Q: An isoleucine flanked by glutamates sits on a helix of this bacterial DUF302 domain-containing protein, facing an antibody Fv.

The target is: MLELSPRQMQVMERLIEAGFRPIAIPPYESALCMRKGECVAALAPVPNAGMKLLAPPSYLVDGNFSVKLKRGNGEIFVWKKRALAATPERVRELESFKKEIQEILESPPKQ

The starting Fv is: VH: QVQLVQSGAEVKKPGASVKVSCKAFGYTFTSYFMHWVRQAPGQGLEWVGWIRPSRGVINYAQKFQGRVTMTRDTSISTAYMELSRLRSDDTAVYYCARNYVTYPYFDIWGQGTMVTVSS VL: DIQMTQSPSSVSASVGDRVTIACRASESYSATLNWYQQRPGKAPQLLIYATDKLESGVPSRFSGSGSGTDFTLTINSLQPEDFATYYCQQDDDGVWTFGGGTKLEIK

The two are predicted to dock like this:
């Protein structure tokens, strides 16, 4: 069981208050995954500090992390054989998610 | 020893309210979500909602919205679920169960509290 | 919200049998699924988490698998103590859902 320090838990608390929710996604069995809407991030504790991103946040495809790929004149979010169009609405959602989670992760501890 | 200990059985009339308590032992109460799950006699498990004890953030199942209130008292590591306007189909065993913030599954359950609603 | 369908609703089997229980989610919103065992008169207990990870103390005759919307719990070489009801469970953006349960009866 991964146990978080008080500082790390404070980061998680701020994420929960902002509407982020824990989710378990392979292959990140030892990493913390947090979702909000259709977006997700994998986090890791930083020793003697807070939390950090393990990879750029992703749009969920079938409940999994996707990779954004170029296809023709547009982009898609892909996981295995499944794909979703990276529509303007989905891209805006992901960018909003990235900004919000980064702001929370970069905020200094209150105590 | 980590455990969740719930208040005793309740018998209520239709239209009344019930408040069930769940006291946490042996762990940091504010590091976990606390959930309530009910089970009508001979039936399956039904999720009622959760509370985040640290700051009181709540999320209720849509079915219970407007009738359920979840609270806590962190000074005594105790969570509460109150269900109002009781009806006979609210008769069930009510469980509390916890999940750690990084592990979205129930690792410890309370013993259950039987709530009987009858005329 | 996810709806969870378990099948069969009940099954009778003999000691030593292999039993497979299925759980289907209405949407593929959650990548993994959890299984709980509930013995008569007792609170549920965690059996398998994250689809295929055994909780501490759970015998290796239990295994889980699945992806997308289709998940299974398998019990190899059924034992008398495995007589119980089994529930699958997922969460969808903070909303938690159980399957209807599968009652396992020993012949």
């Amino acid at each position: 069981m991964l146990e978080l320090s008080p500082r790390q838990m404070q980061v998680m608390e701020r994420l929960i208050e902002a509407g982020f929710r824990p989710i378990a996604i392979p292959p990140y069995e030892s990493a913390l995954c947090m979702r909000k809407g259709e977006c997700v991030a994998a986090l890791a504790p930083v020793p003697n500090a807070g939390m950090k991103l393990l990879a750029p946040p992703s749009y969920l495809v079938d409940g999994n992390f996707s990779v954004k790929l170029k296809r023709g004149n547009g982009e898609i979010f892909v996981w295995k054989k499944r794909a979703l169009a990276a529509t303007p609405e989905r891209v805006r959602e992901l960018e909003s998610f990235k900004k919000e989670i980064q702001e929370i992760l970069e905020s200094p501890p209150k105590q | 020893q980590v455990q969740l200990v719930q208040s005793g059985a309740e018998v209520k009339k239709p239209g009344a309210s019930v408040k069930v308590s769940c006291k946490a032992f042996g762990y940091t109460f504010t590091s976990y979500f606390m959930h309530w799950v009910r089970q009508a006699p001979g039936q399956g498990l039904e999720w009622v909602g959760w509370i985040r004890p640290s700051r009181g953030v709540i999320n209720y199942a849509q079915k219970f919205q407007g009738r359920v209130t979840m609270t806590r008292d962190t000074s005594i590591s105790t969570a509460y679920m109150e269900l109002s306007r009781l009806r006979s189909d609210d008769t069930a065993v009510y469980y509390c169960a916890r999940n750690y913030v990084t592990y979205p599954y129930f690792d410890i359950w309370g013993q259950g509290t039987m709530v009987t609603v009858s005329s | 919200d996810i709806q969870m369908t378990q099948s069969p609703s009940s099954v009778s089997a003999s000691v030593g049998d292999r039993v497979t229980i299925a759980c289907r989610a209405s949407e593929s919103y959650s990548a993994t699924l959890n299984w709980y065992q509930q013995r008569p008169g007792k609170a549920p207990q965690l059996l398998i988490y994250a689809t295929d990870k055994l909780e501490s103390g759970v015998p290796s005759r239990f295994s889980g698998s699945g992806s997308g919307t289709d998940f299974t719990l398998t019990i190899n070489s059924l034992q008398p103590e495995d007589f119980a009801t089994y529930y699958c469970q997922q969460d969808d953006d903070g909303v938690w859902t159980f399957g209807g349960g599968t009652k396992l009866e020993i012949k």

How are its mutants judged?

A: All structures are predicted, and the binding outcomes are computed from their interfaces, not measured. Each mutant is compared with the baseline, the best design so far. Numbering is sequential along each chain, and residues without a heavy-chain or light-chain label are the target's.

Q: What does leucine in place of heavy-chain Tyr100 do?

A: Computed binding goes down sharply. The tyrosine lies against Met1, Glu3 and Met9 and hydrogen-bonds to the Leu4 backbone. Leucine lacks both ring and hydroxyl, which may matter, but the mutant cannot be placed reliably.

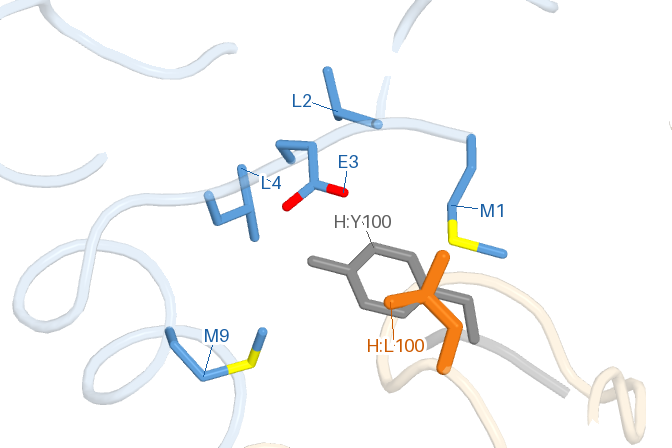
Leucine (orange) in place of heavy-chain Tyr100 (gray), with target Met1, Glu3, Leu4 and Met9 in blue. Here and below, any dashes link polar atoms that lie close in one sampled model; the text counts only contacts that most of the models share.

Q: And tyrosine in place of heavy-chain Phe33?

A: It ranks far lower. The phenylalanine rests on Ile16 and Pro22. With no trustworthy model of the mutant complex, the cost of the hydroxyl is unexplained.

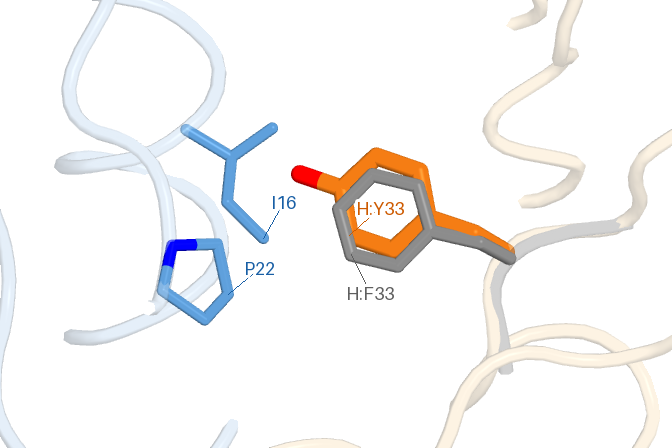
Tyrosine in place of heavy-chain Phe33, overlaid on the baseline pose beside Ile16 and Pro22.

Q: What about phenylalanine in place of heavy-chain Arg52?

A: This ranks higher and becomes the baseline. Arginine forms a salt bridge with Glu13 and touches Ile16. The ring lies against both, plausibly covering the helix's nonpolar surface better. Elsewhere, Arg35 trades a hydrogen bond with light-chain Tyr29 for a salt bridge with light-chain Asp92.

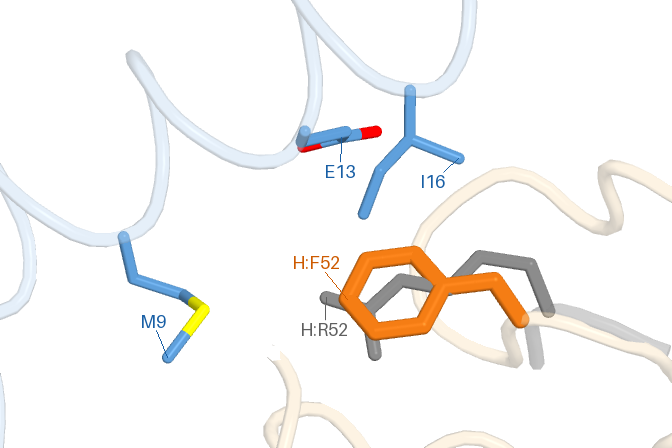
Phenylalanine in place of heavy-chain Arg52, with Glu13 and Ile16.

Q: How does glutamate in place of heavy-chain Phe52 fare?

A: It is predicted to be very harmful. No dependable pose emerges, but a negative charge where the ring meets Glu13 and Ile16 would probably repel the former and suit the latter poorly.

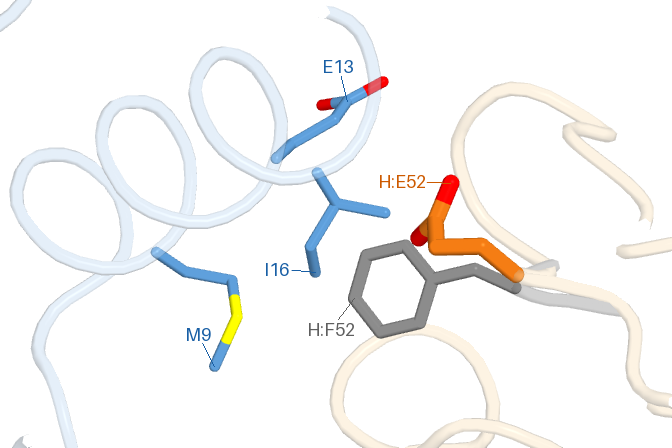
Glutamate in place of heavy-chain Phe52, overlaid on the baseline pose near Glu13 and Ile16.

Q: And tyrosine in place of light-chain Ala31?

A: Computed binding goes down. Alanine touches Ile25, whereas tyrosine reaches Ile23, Pro26 and Gly63 and hydrogen-bonds to Arg35. However, light-chain Ser28 loses its packing against Asp62, and heavy-chain Arg55 nears the similarly charged Lys110, which may outweigh those gains.

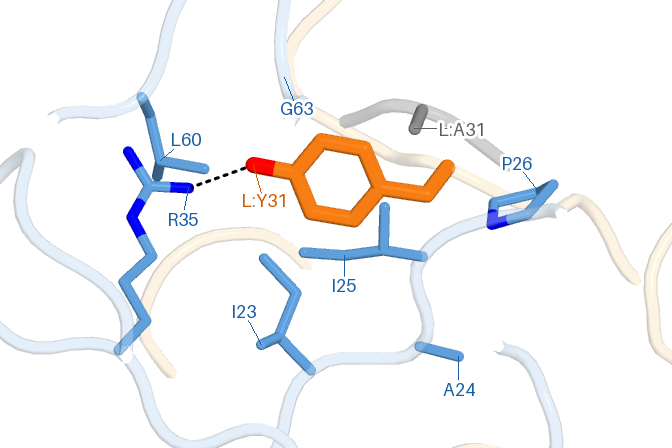
Tyrosine in place of light-chain Ala31, among Ile23, Pro26, Arg35 and Gly63.

Q: What happens with isoleucine in place of heavy-chain Phe52?

A: The mutant ranks much lower. Isoleucine still meets Glu13 and Ile16, but heavy-chain Phe33 leaves Pro22 and the Arg35 salt bridge disappears. Hydrophobicity alone seems insufficient here.

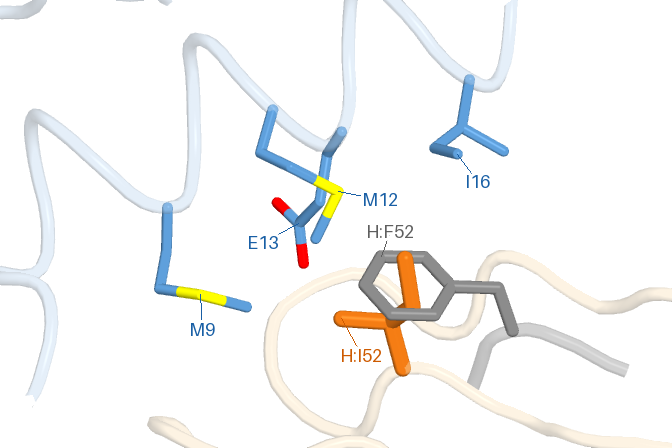
Isoleucine in place of heavy-chain Phe52, with Met9, Met12, Glu13 and Ile16.

Q: And aspartate in place of light-chain Gly94?

A: That is predicted to be harmful. Glycine only grazes Arg21, while aspartate settles against it in a salt bridge. Light-chain Asp92 loses its own bridge to Arg35, apparently a poor exchange.

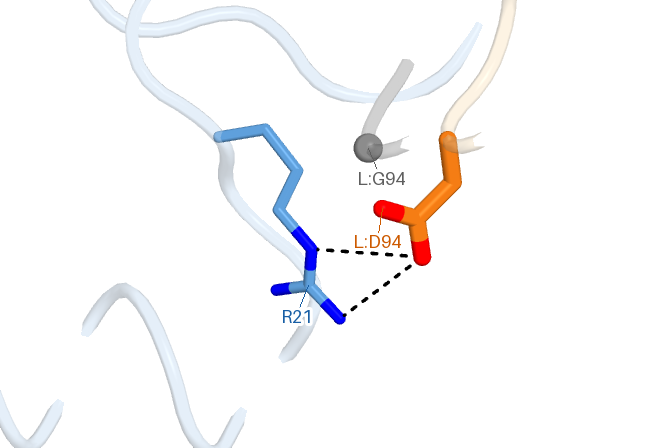
Aspartate in place of light-chain Gly94, beside Arg21.

Q: What about histidine in place of heavy-chain Val57?

A: It ranks lower. Valine touches Ile16 and Glu17, but the more polar histidine keeps only Glu17. Lost hydrophobic contact may be responsible, along with heavy-chain Arg55 again approaching Lys110.

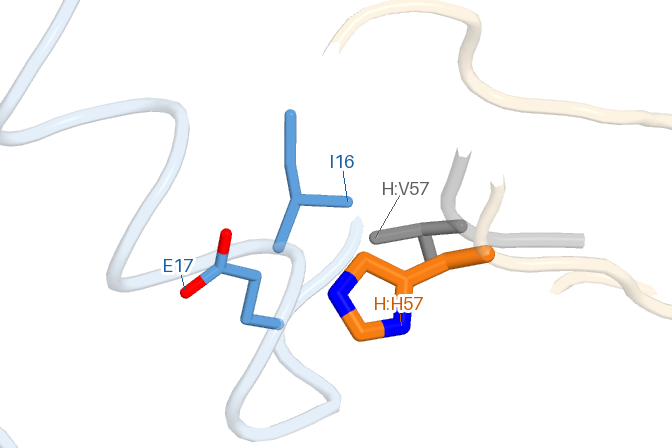
Histidine in place of heavy-chain Val57, with Ile16 and Glu17.

Q: How does threonine in place of heavy-chain Tyr103 do?

A: Computed binding goes up, and the mutation is carried forward. In the baseline, the tyrosine leans on Met1, while threonine makes no lasting contact with the target. The contacts do not explain this gain.

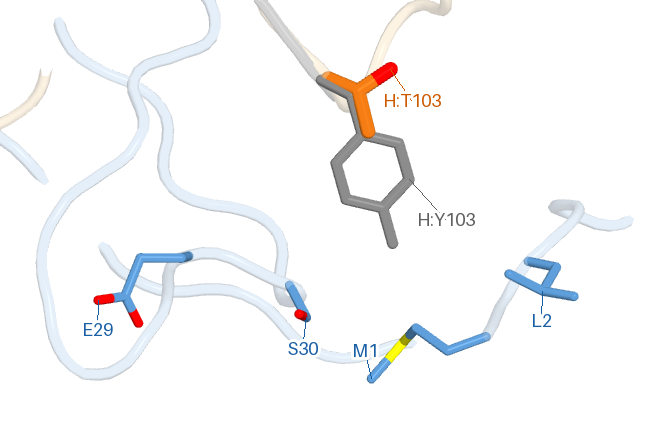
Threonine in place of heavy-chain Tyr103, with Met1, Leu2, Glu29 and Ser30.

Q: And leucine in place of light-chain Ala31?

A: It is predicted to be harmless but no better, so alanine stays. Alanine now only skims the loops around Pro26 and Gly63. Leucine fits against Ile25, Pro26, Gly63 and Asn64, but light-chain Ser28 loses Asp62 and heavy-chain Pro104 loses Ile23, so the changes may cancel.

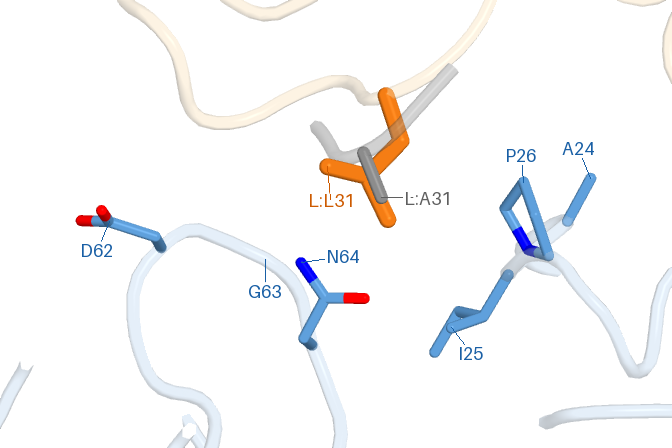
Leucine in place of light-chain Ala31, among Ile25, Pro26, Gly63 and Asn64.

Q: What does threonine in place of heavy-chain Phe52 do?

A: This mutant ranks lower. Threonine touches and hydrogen-bonds to Glu13 but gives up Ile16. Although heavy-chain Trp50 picks up Ile16, packing at Pro22 and Ile23 is lost. New polar contacts appear not to replace the ring.

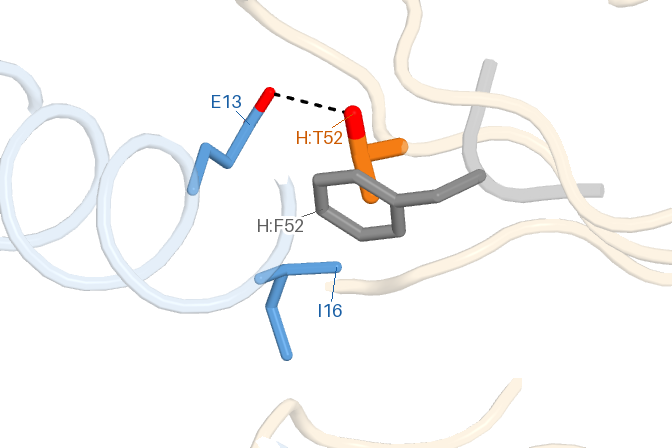
Threonine in place of heavy-chain Phe52, beside Glu13 and Ile16.

Q: And tryptophan in place of heavy-chain Thr102?

A: Computed binding goes down. Tryptophan keeps threonine's contact with Leu32 and adds Leu4 and Ser30, but heavy-chain Pro104 comes off Ile23. The extra bulk may displace the antibody loop.

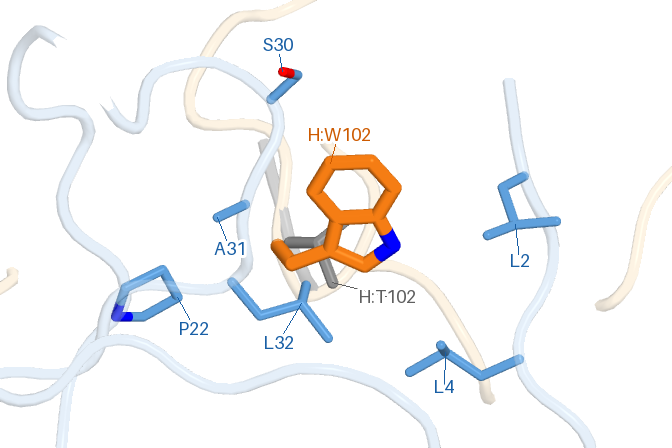
Tryptophan in place of heavy-chain Thr102, with Leu4, Ser30 and Leu32.

Q: What about lysine in place of heavy-chain Ser31?

A: It is predicted to be helpful and joins the baseline. Serine hardly reaches Met9, whereas lysine lies against it and hydrogen-bonds to the Leu4 backbone. Heavy-chain Tyr100 gives up its own bond there and gains packing against Leu2. A long carbon chain with a donor at its tip seems to suit this spot.

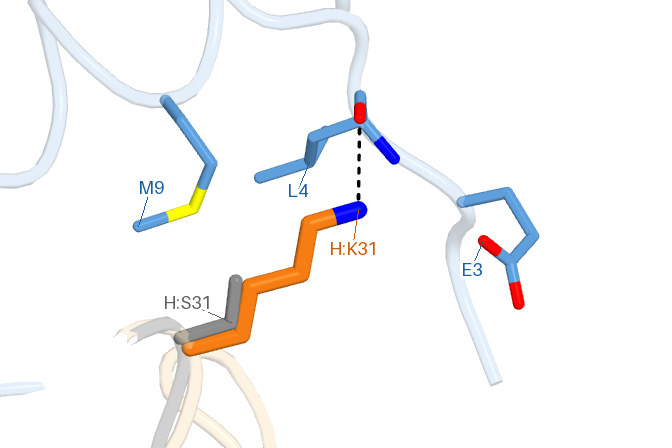
Lysine in place of heavy-chain Ser31, with Glu3, Leu4 and Met9.

Q: And glycine in place of light-chain Ala31?

A: It ranks far lower. Like alanine, glycine makes only glancing contact, here with Ile23 and Ala24, so the contacts offer little explanation. Removing the methyl group may loosen the antibody loop.

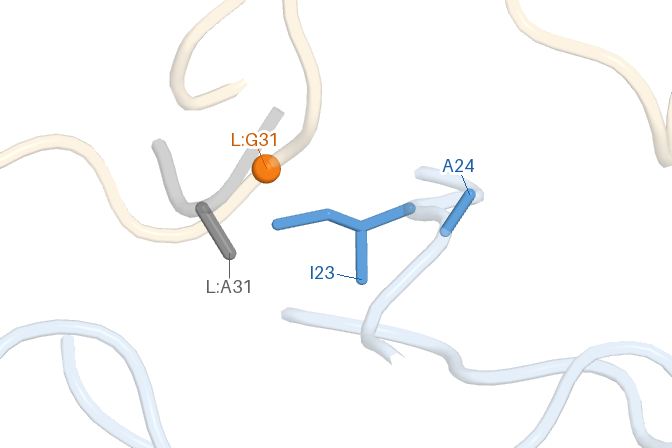
Glycine in place of light-chain Ala31 near Ile23 and Ala24, with the baseline overlaid on the mutant pose.

Q: On this baseline, what does tyrosine in place of heavy-chain Phe33 do?

A: Computed binding is about unchanged, and phenylalanine stays. Either ring rests on Ile16 and Pro22, though with tyrosine, light-chain Thr32 loses its hydrogen bond to the Ala24 backbone. The same mutation ranks far lower in the starting design, so its effect appears to depend on the surrounding sequence.

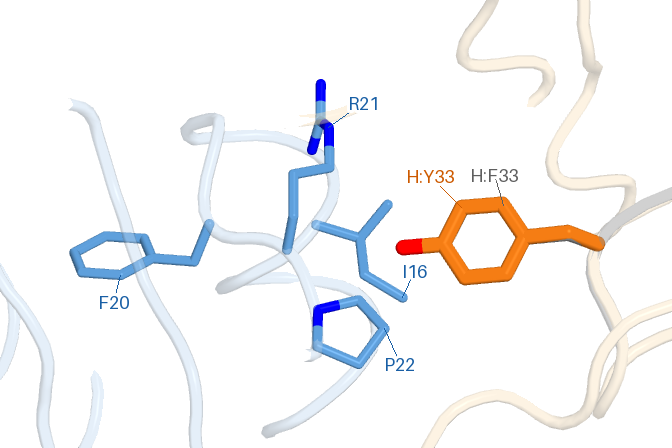
Tyrosine in place of heavy-chain Phe33, with Ile16, Phe20, Arg21 and Pro22.

Q: And tyrosine in place of light-chain Ala31, on this baseline?

A: Here it is predicted to be very harmful. Where alanine only brushes the surface, tyrosine contacts Pro26, Gly63, Asn64 and Trp79 and hydrogen-bonds to Asn64. Yet heavy-chain Arg55 loses its Glu13 salt bridge, heavy-chain Pro104 leaves Ile23, and light-chain Ser28 loses its bond to Asp62. The ring may shift the whole Fv.

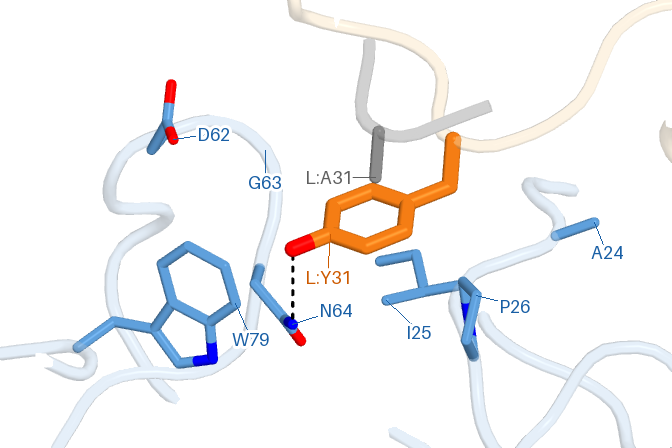
Tyrosine in place of light-chain Ala31, among Pro26, Gly63, Asn64 and Trp79.

Q: How does phenylalanine in place of light-chain Asp93 fare?

A: It ranks lower. Aspartate scarcely meets the target, while phenylalanine presses against Arg21, Arg35 and Lys36. The likely cost lies elsewhere: heavy-chain Pro104 leaves Ile23 and Ala24, and light-chain Ser28 loses its bond to Asp62.

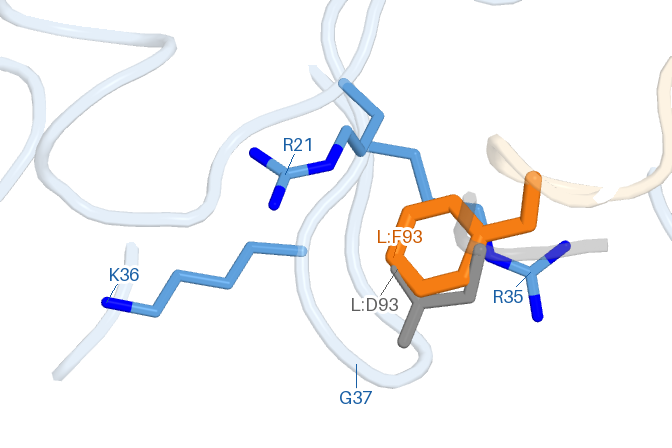
Phenylalanine in place of light-chain Asp93, with Arg21, Arg35 and Lys36.

Q: What about glutamine in place of light-chain Ala31?

A: Computed binding goes down. Glutamine meets Pro26 and Asn64 more fully than alanine does, but heavy-chain Pro104 loses Ile23 and Ala24, and heavy-chain Arg55 loses its Glu13 bridge. Again, a local gain seems to cost contacts elsewhere.

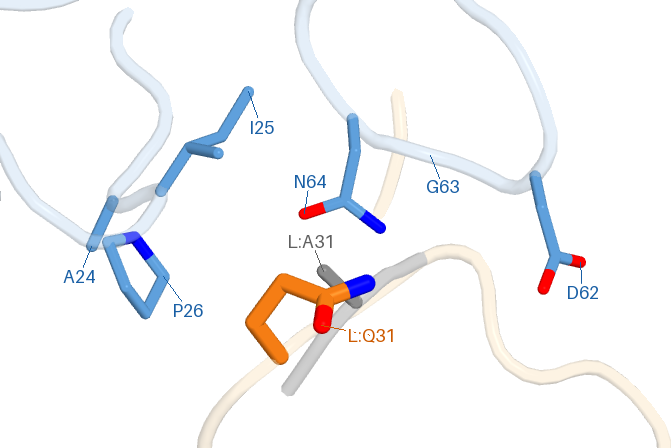
Glutamine in place of light-chain Ala31, with Ala24, Pro26 and Asn64.

Q: Which design ranks highest overall?

A: The one with phenylalanine in place of heavy-chain Arg52, threonine in place of heavy-chain Tyr103 and lysine in place of heavy-chain Ser31. It ranks far higher than the start, and its interface is predicted with confidence.

Its sequence is: VH: QVQLVQSGAEVKKPGASVKVSCKAFGYTFTKYFMHWVRQAPGQGLEWVGWIFPSRGVINYAQKFQGRVTMTRDTSISTAYMELSRLRSDDTAVYYCARNYVTTPYFDIWGQGTMVTVSS VL: DIQMTQSPSSVSASVGDRVTIACRASESYSATLNWYQQRPGKAPQLLIYATDKLESGVPSRFSGSGSGTDFTLTINSLQPEDFATYYCQQDDDGVWTFGGGTKLEIK

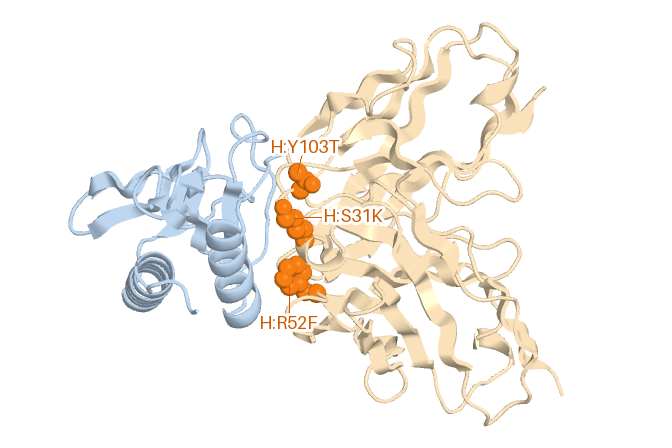
The whole complex, with the target pale blue, the Fv pale orange and the mutated side chains as orange spheres.

Q: What does this target want from a binder?

A: On the helix, the predictions favor aromatic rings at heavy-chain positions 33 and 52 against Ile16, with heavy-chain Val57 alongside and heavy-chain Ser54 and Arg55 providing polar partners for the flanking glutamates. Toward the target's N-terminus, they favor heavy-chain Lys31 and Tyr100, which combine packing with bonds to the target backbone, and compact threonines at heavy-chain positions 102 and 103.

Further along, they favor keeping heavy-chain Pro104 on Ile23 and Ala24, light-chain Ser28 bonded to Asp62, and light-chain Asp92 paired with Arg35. Light-chain position 31 accepts alanine or leucine, while glycine, glutamine and tyrosine rank lower. The models argue against giving up the ring at heavy-chain position 52 or 100, and against larger side chains whose new contacts come at the expense of existing ones.